# Editing a minibinder against a Txe/YoeB toxin

The target is a bacterial Txe/YoeB family addiction module toxin.

Target sequence: MYFSKTALEGLKQLEKLNLINQARDLLELIQKDPFAQPPQYNKLVGNLDGFYSRRINIHHRLIYKVYEEEKKIKVLQL

Starting minibinder: NPSLSEIEFQALFLDALDAAGISDDEAQRITQRLARESRSPRDFRRAAFRVIRRLARSGNPSVIAKYRSMRRYVQ

A model of the two together, with the target as the first chain:
């Protein structure tokens, strides 16, 4: 699992907000199965085919891309 | 490069639909329909913005806030 620079900055902010445990739980779920439900996810559209969004809470979303051939996950935003 | 701002826009759109009380399933259907009808990311942003602008007429403060945030991506 890989993190963009923006996602790493987001992790630091989530730690300051005491949301790091919720983010960690979701990241572990995605690592095991990027398409696991529950919880529900949204697929992004158009030129963002292959990108997914899940809620950390009402105000924060985890955005990630799934590279199926390489079995890799890149976290773009938290 | 352009996909980062498009990621931000689509996340705002999903948040705005949620603020308006639209379920995640219906939000997915609306988003996919708009993508099918759009010829470019710009057409998608314009169409999505029109949907939220209409919903903001209800006066819901959360929807209005998202509408304002989305505006910068539509110019």
């Amino acid at each position: 699992m890989y993190f963009s620079k923006t996602a790493l900055e987001g992790l630091k902010q989530l730690e300051k907000l005491n949301l790091i445990n919720q983010a960690r739980d979701l990241l572990e779920l995605i690592q095991k199965d990027p398409f696991a439900q529950p919880p529900q996810y949204n697929k992004l559209v158009g030129n963002l085919d292959g990108f997914y969004s899940r809620r950390i809470n009402i105000h924060h979303r985890l955005i990630y891309k799934v590279y199926e051939e390489e079995k890799k996950i890149k976290v773009l935003q938290l | 490069n352009p996909s980062l701002s498009e990621i931000e826009f689509q996340a705002l759109f999903l948040d705005a639909l949620d603020a308006a009380g639209i379920s995640d399933d219906e939000a997915q259907r609306i988003t996919q329909r708009l993508a099918r009808e759009s010829r470019s990311p710009r057409d998608f942003r314009r169409a999505a913005f029109r949907v939220i602008r209409r919903l903001a007429r209800s006066g819901n403060p959360s929807v209005i806030a998202k509408y304002r945030s989305m505006r910068r991506y539509v110019q």

All structures and outcomes here are computed predictions, not measurements, and may not reflect real binding.

Design 1. S3W/Q10A likely disfavors complex formation, so the starting design remains the baseline. In the binder's first helix, Gln10 rests against the target's Leu44 and Leu48 and hydrogen bonds to the backbone of its Val45. Alanine loses that bond and hardly reaches the leucines. Trp3, in the binder's opening loop, finds new contacts with target Leu48, Phe51 and Leu76, but these apparently do not make up for the loss.

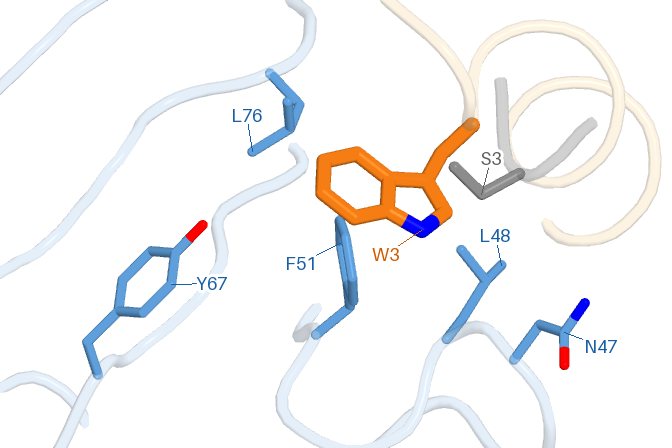
S3W near target Leu48, Phe51 and Leu76, with the old side chain in gray, the new one in orange and target residues in blue. These views use one predicted model apiece and draw its polar contacts as dashes; the text counts only contacts that most of the models share.

Design 2. In silico, the Q10Y/L14A/Q28V variant's affinity declines sharply relative to the baseline. Besides replacing Gln10, it shortens binder Leu14, which lies against target Asn42 and Arg61, and removes the hydrogen bond from Gln28, in the binder's second helix, to the backbone of target Lys43. The model cannot place this variant reliably, so its new contacts are unknown and no single edit can be blamed.

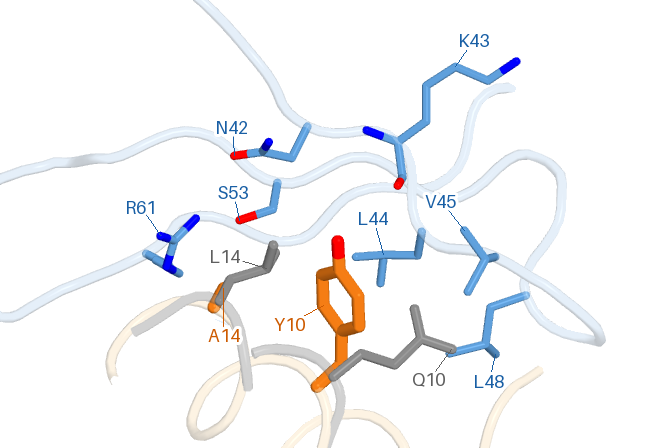
Q10Y/L14A, with the variant laid onto the earlier design's pose, near target Asn42, Leu44, Val45, Leu48 and Arg61.

Design 3. In silico, I7Y/Q10W/A35I should greatly lower affinity for the target. In the baseline, binder Ile7 sits against a hydrophobic patch formed by target Leu48, Phe51 and Ile63, while binder Ala35 meets target Val45. All three edits add bulk where the proteins already touch. Crowding is a plausible cause, though there is no trustworthy pose to confirm it.

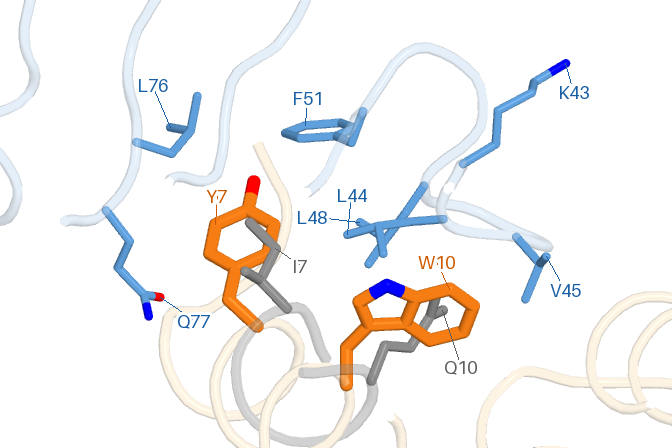
I7Y/Q10W, with the variant overlaid on the earlier design's pose, beside target Leu44, Val45, Leu48 and Phe51.

Design 4. The model says D24S strengthens the interface with the target. Asp24, in the binder's second helix, touches target Gln40 and forms a salt bridge with target Arg55. Serine keeps the Gln40 contact and trades the salt bridge for a hydrogen bond to target Asn42. A small, neutral hydroxyl seems to suit this polar spot better than a carboxylate does. D24S joins the baseline.

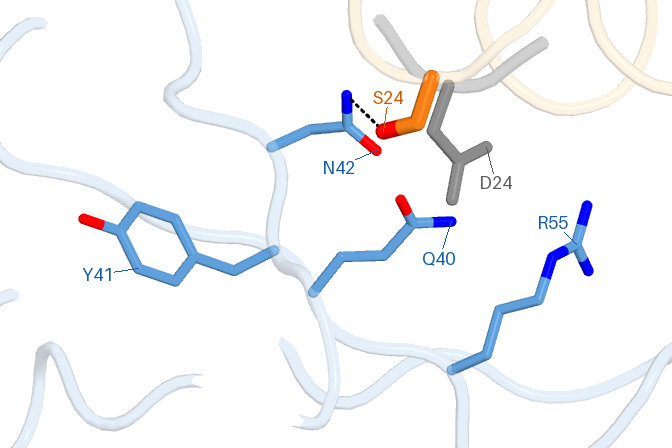
D24S among target Gln40, Tyr41, Asn42 and Arg55.

Design 5. Per the model, binding after N1S/L4A/E8D moves upward relative to the baseline. Binder position 1 makes no lasting contact either way. In the first helix, Leu4 leans on target Thr6, whereas Ala4 only grazes target Gln77. Shortening binder Glu8 to aspartate turns a faint contact with that same Gln77 into a hydrogen bond. This bond could explain the gain, but the edits are not tested separately, and all three carry forward.

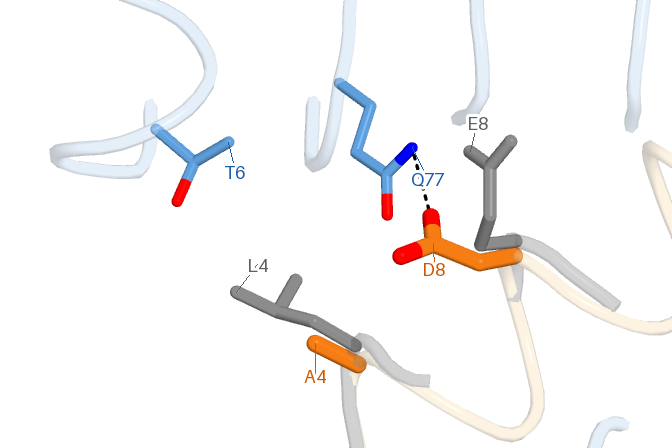
L4A/E8D with target Thr6 and Gln77.

Design 6. D15S vs. the baseline: predicted to be about equivalent. Asp15, in the binder's first helix, forms salt bridges with target Arg55 and Arg61, while serine only brushes the target's Ile58, His59 and Arg61. Other contacts shift: binder Asp18 moves its salt bridge from Arg55 to Arg61, and binder Ala11 takes over from Ile7 against target Ile63. That rearrangement may cushion the loss. The edit is not kept.

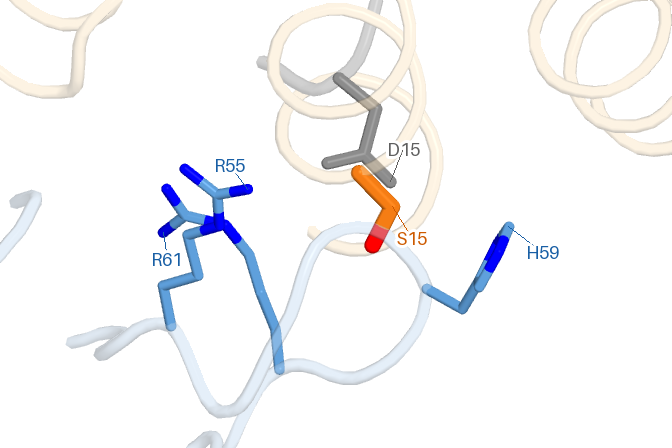
D15S beside target Arg55, His59 and Arg61.

Design 7. A19H/A35F likely disfavors complex formation. Position 19, in the binder's first helix, has no consistent contact with the target as either alanine or histidine here. In the second helix, Phe35 keeps alanine's contact with target Val45 and extends to target Gly46. The ring may be too bulky for that loop, but the contacts alone do not explain the decline.

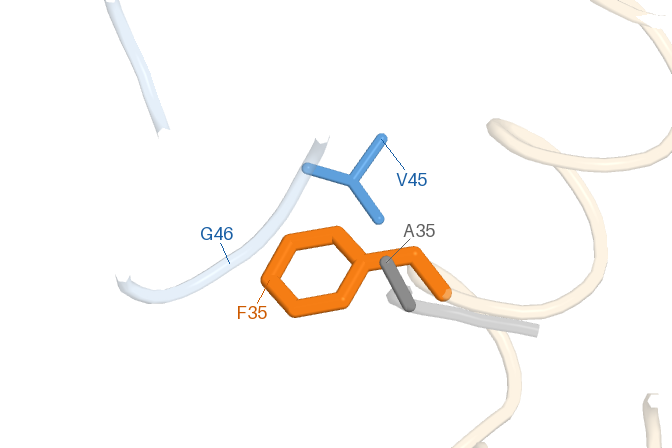
A35F next to target Val45 and Gly46.

Design 8. In silico, the P2F/S24L variant's affinity falls far below the baseline's. Pro2, in the binder's opening loop, nestles against target Leu48 and Phe51, and phenylalanine fails to hold those contacts. At binder position 24, leucine cannot make serine's hydrogen bond to target Asn42 and lies against target Arg61 instead. Both edits give up an existing interaction, so either could contribute.

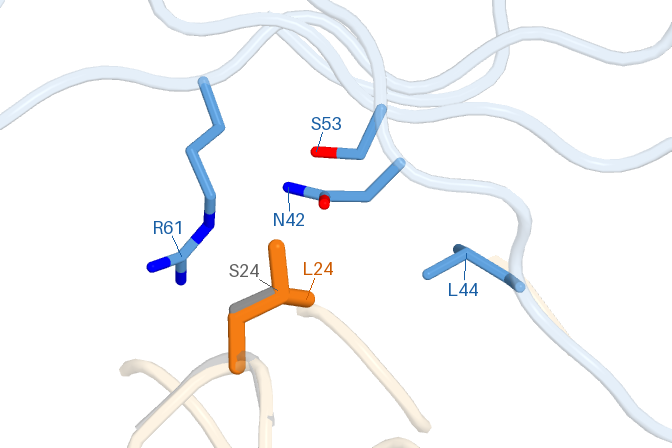
S24L, with the old binder laid onto the new pose, near target Asn42, Leu44, Ser53 and Arg61.

Design 9. In silico, T31Y should lower affinity for the target by a wide margin. Thr31, in the binder's second helix, sits against target Val45, and with tyrosine there the model finds no dependable arrangement of the two proteins. Because this edit comes alone, the effect belongs to position 31. The likely reason is that a space suited to compact threonine cannot take a long aromatic side chain.

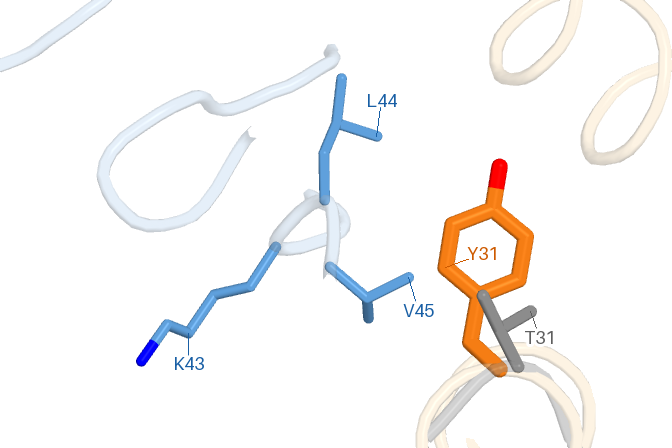
T31Y with target Lys43, Leu44 and Val45.

Design 10. The model says E6A/A35L strengthens the interface with the target. Binder Glu6 only skims target Asn47 and Leu48, so alanine gives up little. Binder Leu35 offers target Val45 a larger hydrophobic surface than alanine does, and may fit more easily than the rigid ring in design 7. Elsewhere, binder Leu14 shifts from target Arg61 to Leu44, Asp15 replaces Ser24 as the binder's hydrogen bond partner for target Asn42, and binder Asp18 loses its salt bridge to target Arg55. Neither edit can take sole credit, and both enter the baseline.

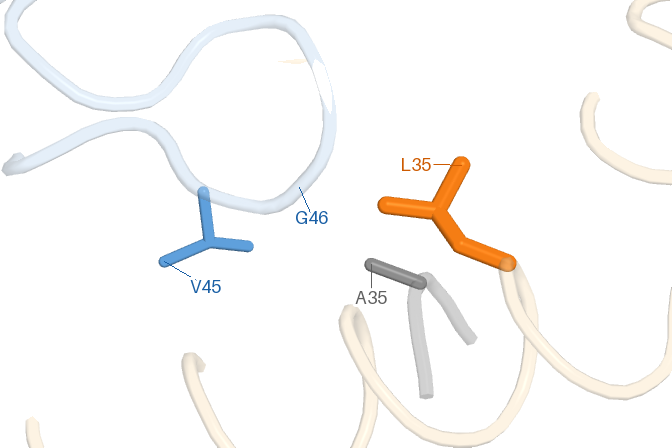
A35L next to target Val45 and Gly46.

Design 11. Per the model, binding after Q10Y/K66Q moves steeply downward from the baseline, and no reliable pose emerges. Lys66, in the binder's fourth helix, sits near the target's positively charged Arg55 and Arg61, so neutralizing it would be expected to ease repulsion. Suspicion therefore falls on replacing binder Gln10, whose amide bonds to the backbone of target Val45. Every design so far that replaces it fares worse, though always alongside other edits.

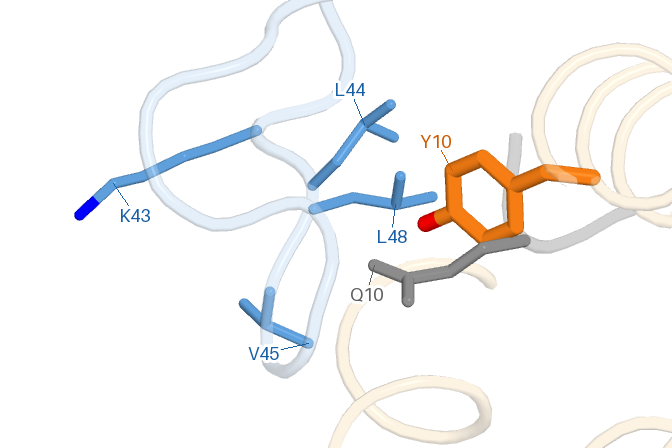
Q10Y among target Lys43, Leu44, Val45 and Leu48.

Design 12. Q28Y/L35A vs. the baseline: predicted to be much weaker. Binder Tyr28 touches target Lys43 and Val45 just as glutamine does, but Ala35 scarcely reaches Val45. The binder's first helix also loosens, with Ile7 leaving target Phe51 and Leu14 leaving target Leu44. New polar contacts with target Arg55 and Gln40 seem a poor exchange for this hydrophobic packing.

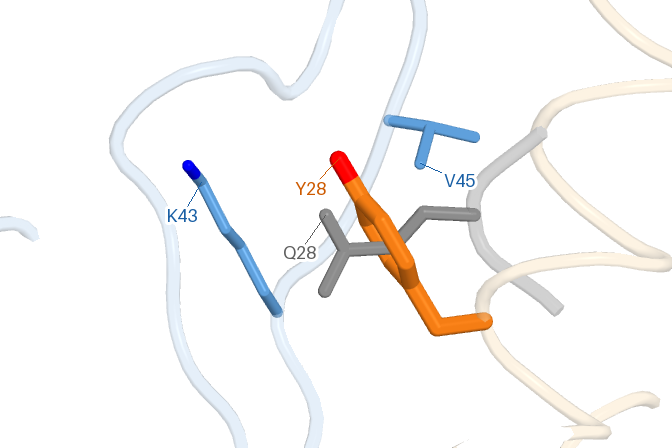
Q28Y beside target Lys43 and Val45.

Design 13. I7Y/Q28L likely disfavors complex formation, and strongly so. Binder Ile7 covers target Leu48, Phe51 and Ile63 in the baseline, and binder Gln28 lies along target Lys43 and Val45. As in design 3, which also carries I7Y, the variant has no convincing position on the target. Tyrosine may be too large or too polar for the patch, but Q28L could be responsible as well.

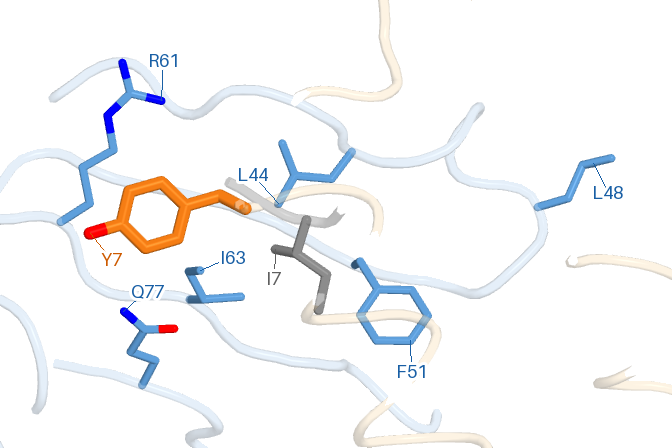
I7Y with target Leu44, Leu48, Phe51 and Ile63.

Design 14. In silico, the A19H/K66T variant's affinity improves over the baseline. Binder His19 now hydrogen bonds to target Arg55 and rests against both it and target Ile58, while Thr66 removes a positive charge from beside the target's arginines. Binder Leu12 and Asp15 settle against target Arg61, and binder Asp18 regains its salt bridge to Arg55. The same histidine makes no lasting contact in design 7, where Lys66 is still present, which suggests that removing the lysine helps it engage. Both edits carry forward.

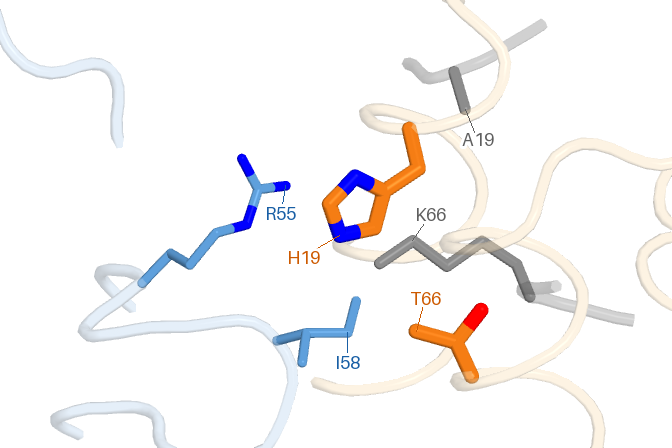
A19H/K66T near target Arg55 and Ile58.

Design 15. In silico, L14Q/D15Y should lower affinity for the target substantially. The binder adopts a different pose, with its Gln14 hydrogen bonding to the backbone of target Val45 and its Tyr15 to the backbone of target Arg61. Gone are leucine's nonpolar side chain against target Asn42 and Leu44 and aspartate's salt bridges to both arginines. The original pair probably helps hold the first helix in position.

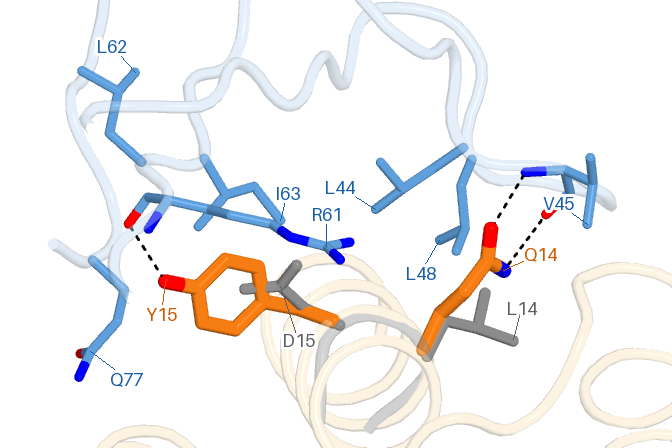
L14Q/D15Y, with the old binder laid onto the new pose, near target Leu44, Val45, Arg61 and Ile63.

Design 16. The model says S62Y leaves the interface about as strong as before. Ser62, in the binder's fourth helix, only grazes target Ile58, and tyrosine makes fuller contact with it. Meanwhile, binder Asp15 gains a hydrogen bond to target Asn42 and loses its packing against target Arg61. The added surface brings no clear benefit, and the baseline keeps serine.

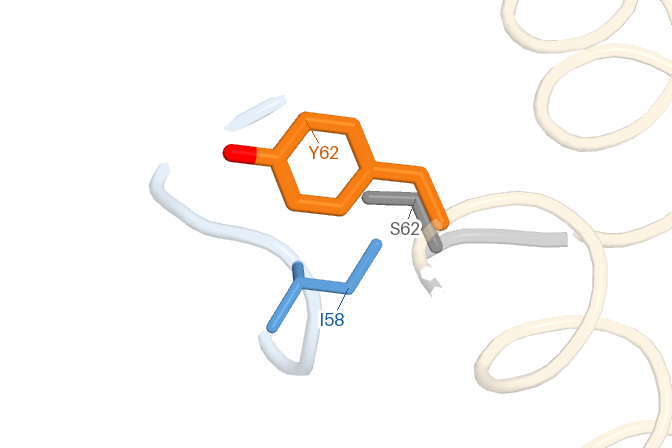
S62Y beside target Ile58.

Design 17. Per the model, binding after S62A moves neither clearly up nor down from the baseline. Alanine brushes target Ile58 as lightly as serine does. Together with the tyrosine result, this suggests that binder position 62 lies at the rim of the interface, where size and a hydroxyl matter little. Serine stays.

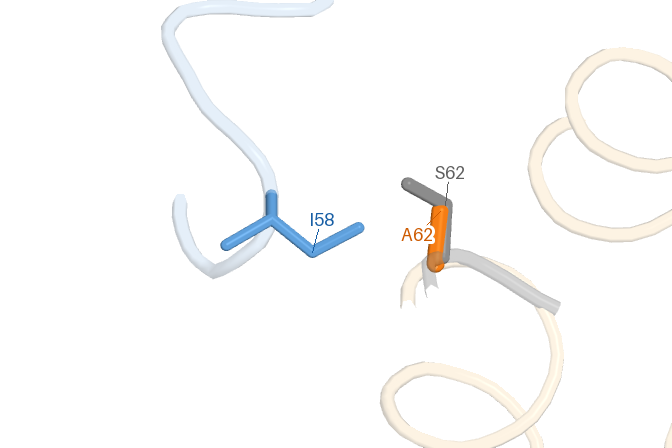
S62A beside target Ile58.

Design 18. A4N/L14T/A65F vs. the baseline: weaker in the prediction. Binder position 4 stays in marginal contact with target Gln77, and Phe65, in the binder's fourth helix, adds target His59 to alanine's contact with Ile58. Binder Thr14 still touches target Asn42 but no longer reaches Leu44. That lost hydrophobic contact is the most visible explanation, although the edit is not isolated.

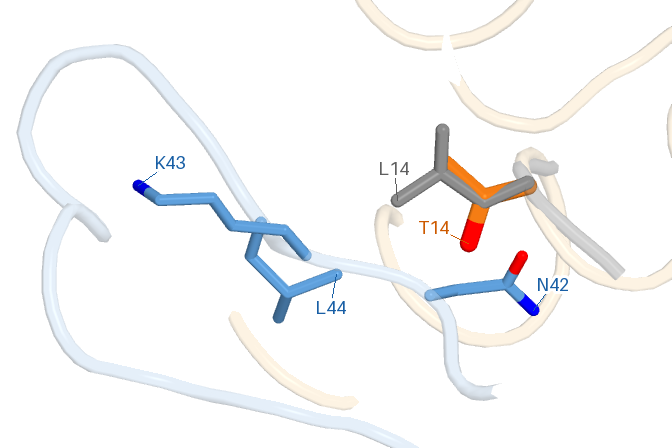
L14T with target Asn42, Lys43 and Leu44.

The best design overall is design 14, which carries N1S/L4A/E6A/E8D/A19H/D24S/A35L/K66T. It is predicted to bind far better than the starting design, and its interface is modelled with confidence.

Final sequence: SPSASAIDFQALFLDALDHAGISSDEAQRITQRLLRESRSPRDFRRAAFRVIRRLARSGNPSVIATYRSMRRYVQ

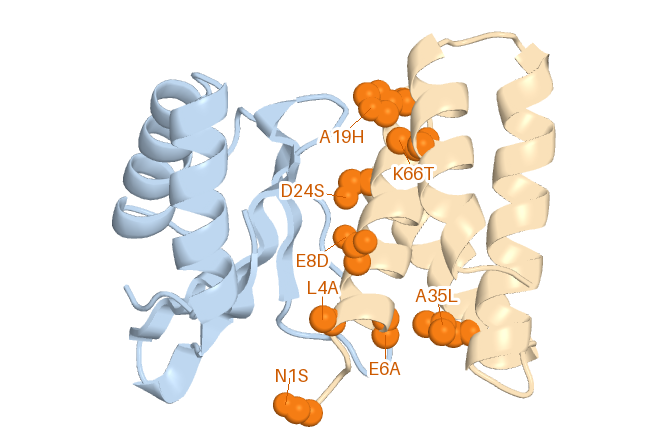
The whole final complex, with the target in pale blue, the binder in pale orange and side chains that differ from the start as orange spheres.

The predictions favor a binder that covers the target's hydrophobic Leu44, Val45, Leu48 and Phe51 with side chains of modest size. On the binder, that means proline at 2, aliphatic residues at 7 and 14, and glutamine at 10, which both packs and hydrogen bonds to the target backbone. The binder's Gln28, Thr31, Gln32 and Leu35 surround target Val45, with a compact residue preferred at 31 and leucine appearing in the best designs at 35.

Around target Arg55 and Arg61, the predictions favor acidic or hydrogen-bonding partners and no lysine close by. The binder's Asp15, Asp18 and His19 fill that role, with neutral Thr66 nearby, although serine can stand in at 15. Binder Leu12 and Ala65 add packing against target Arg61 and Ile58, respectively. Binder position 24 does best with a small polar residue, and position 62 is tolerant.

The main thing to avoid is aromatic bulk where the fit is already close. Every design with a new ring at binder position 2, 7, 10, 15, 28, 31 or 35 is predicted to bind less well, though only T31Y shows this on its own.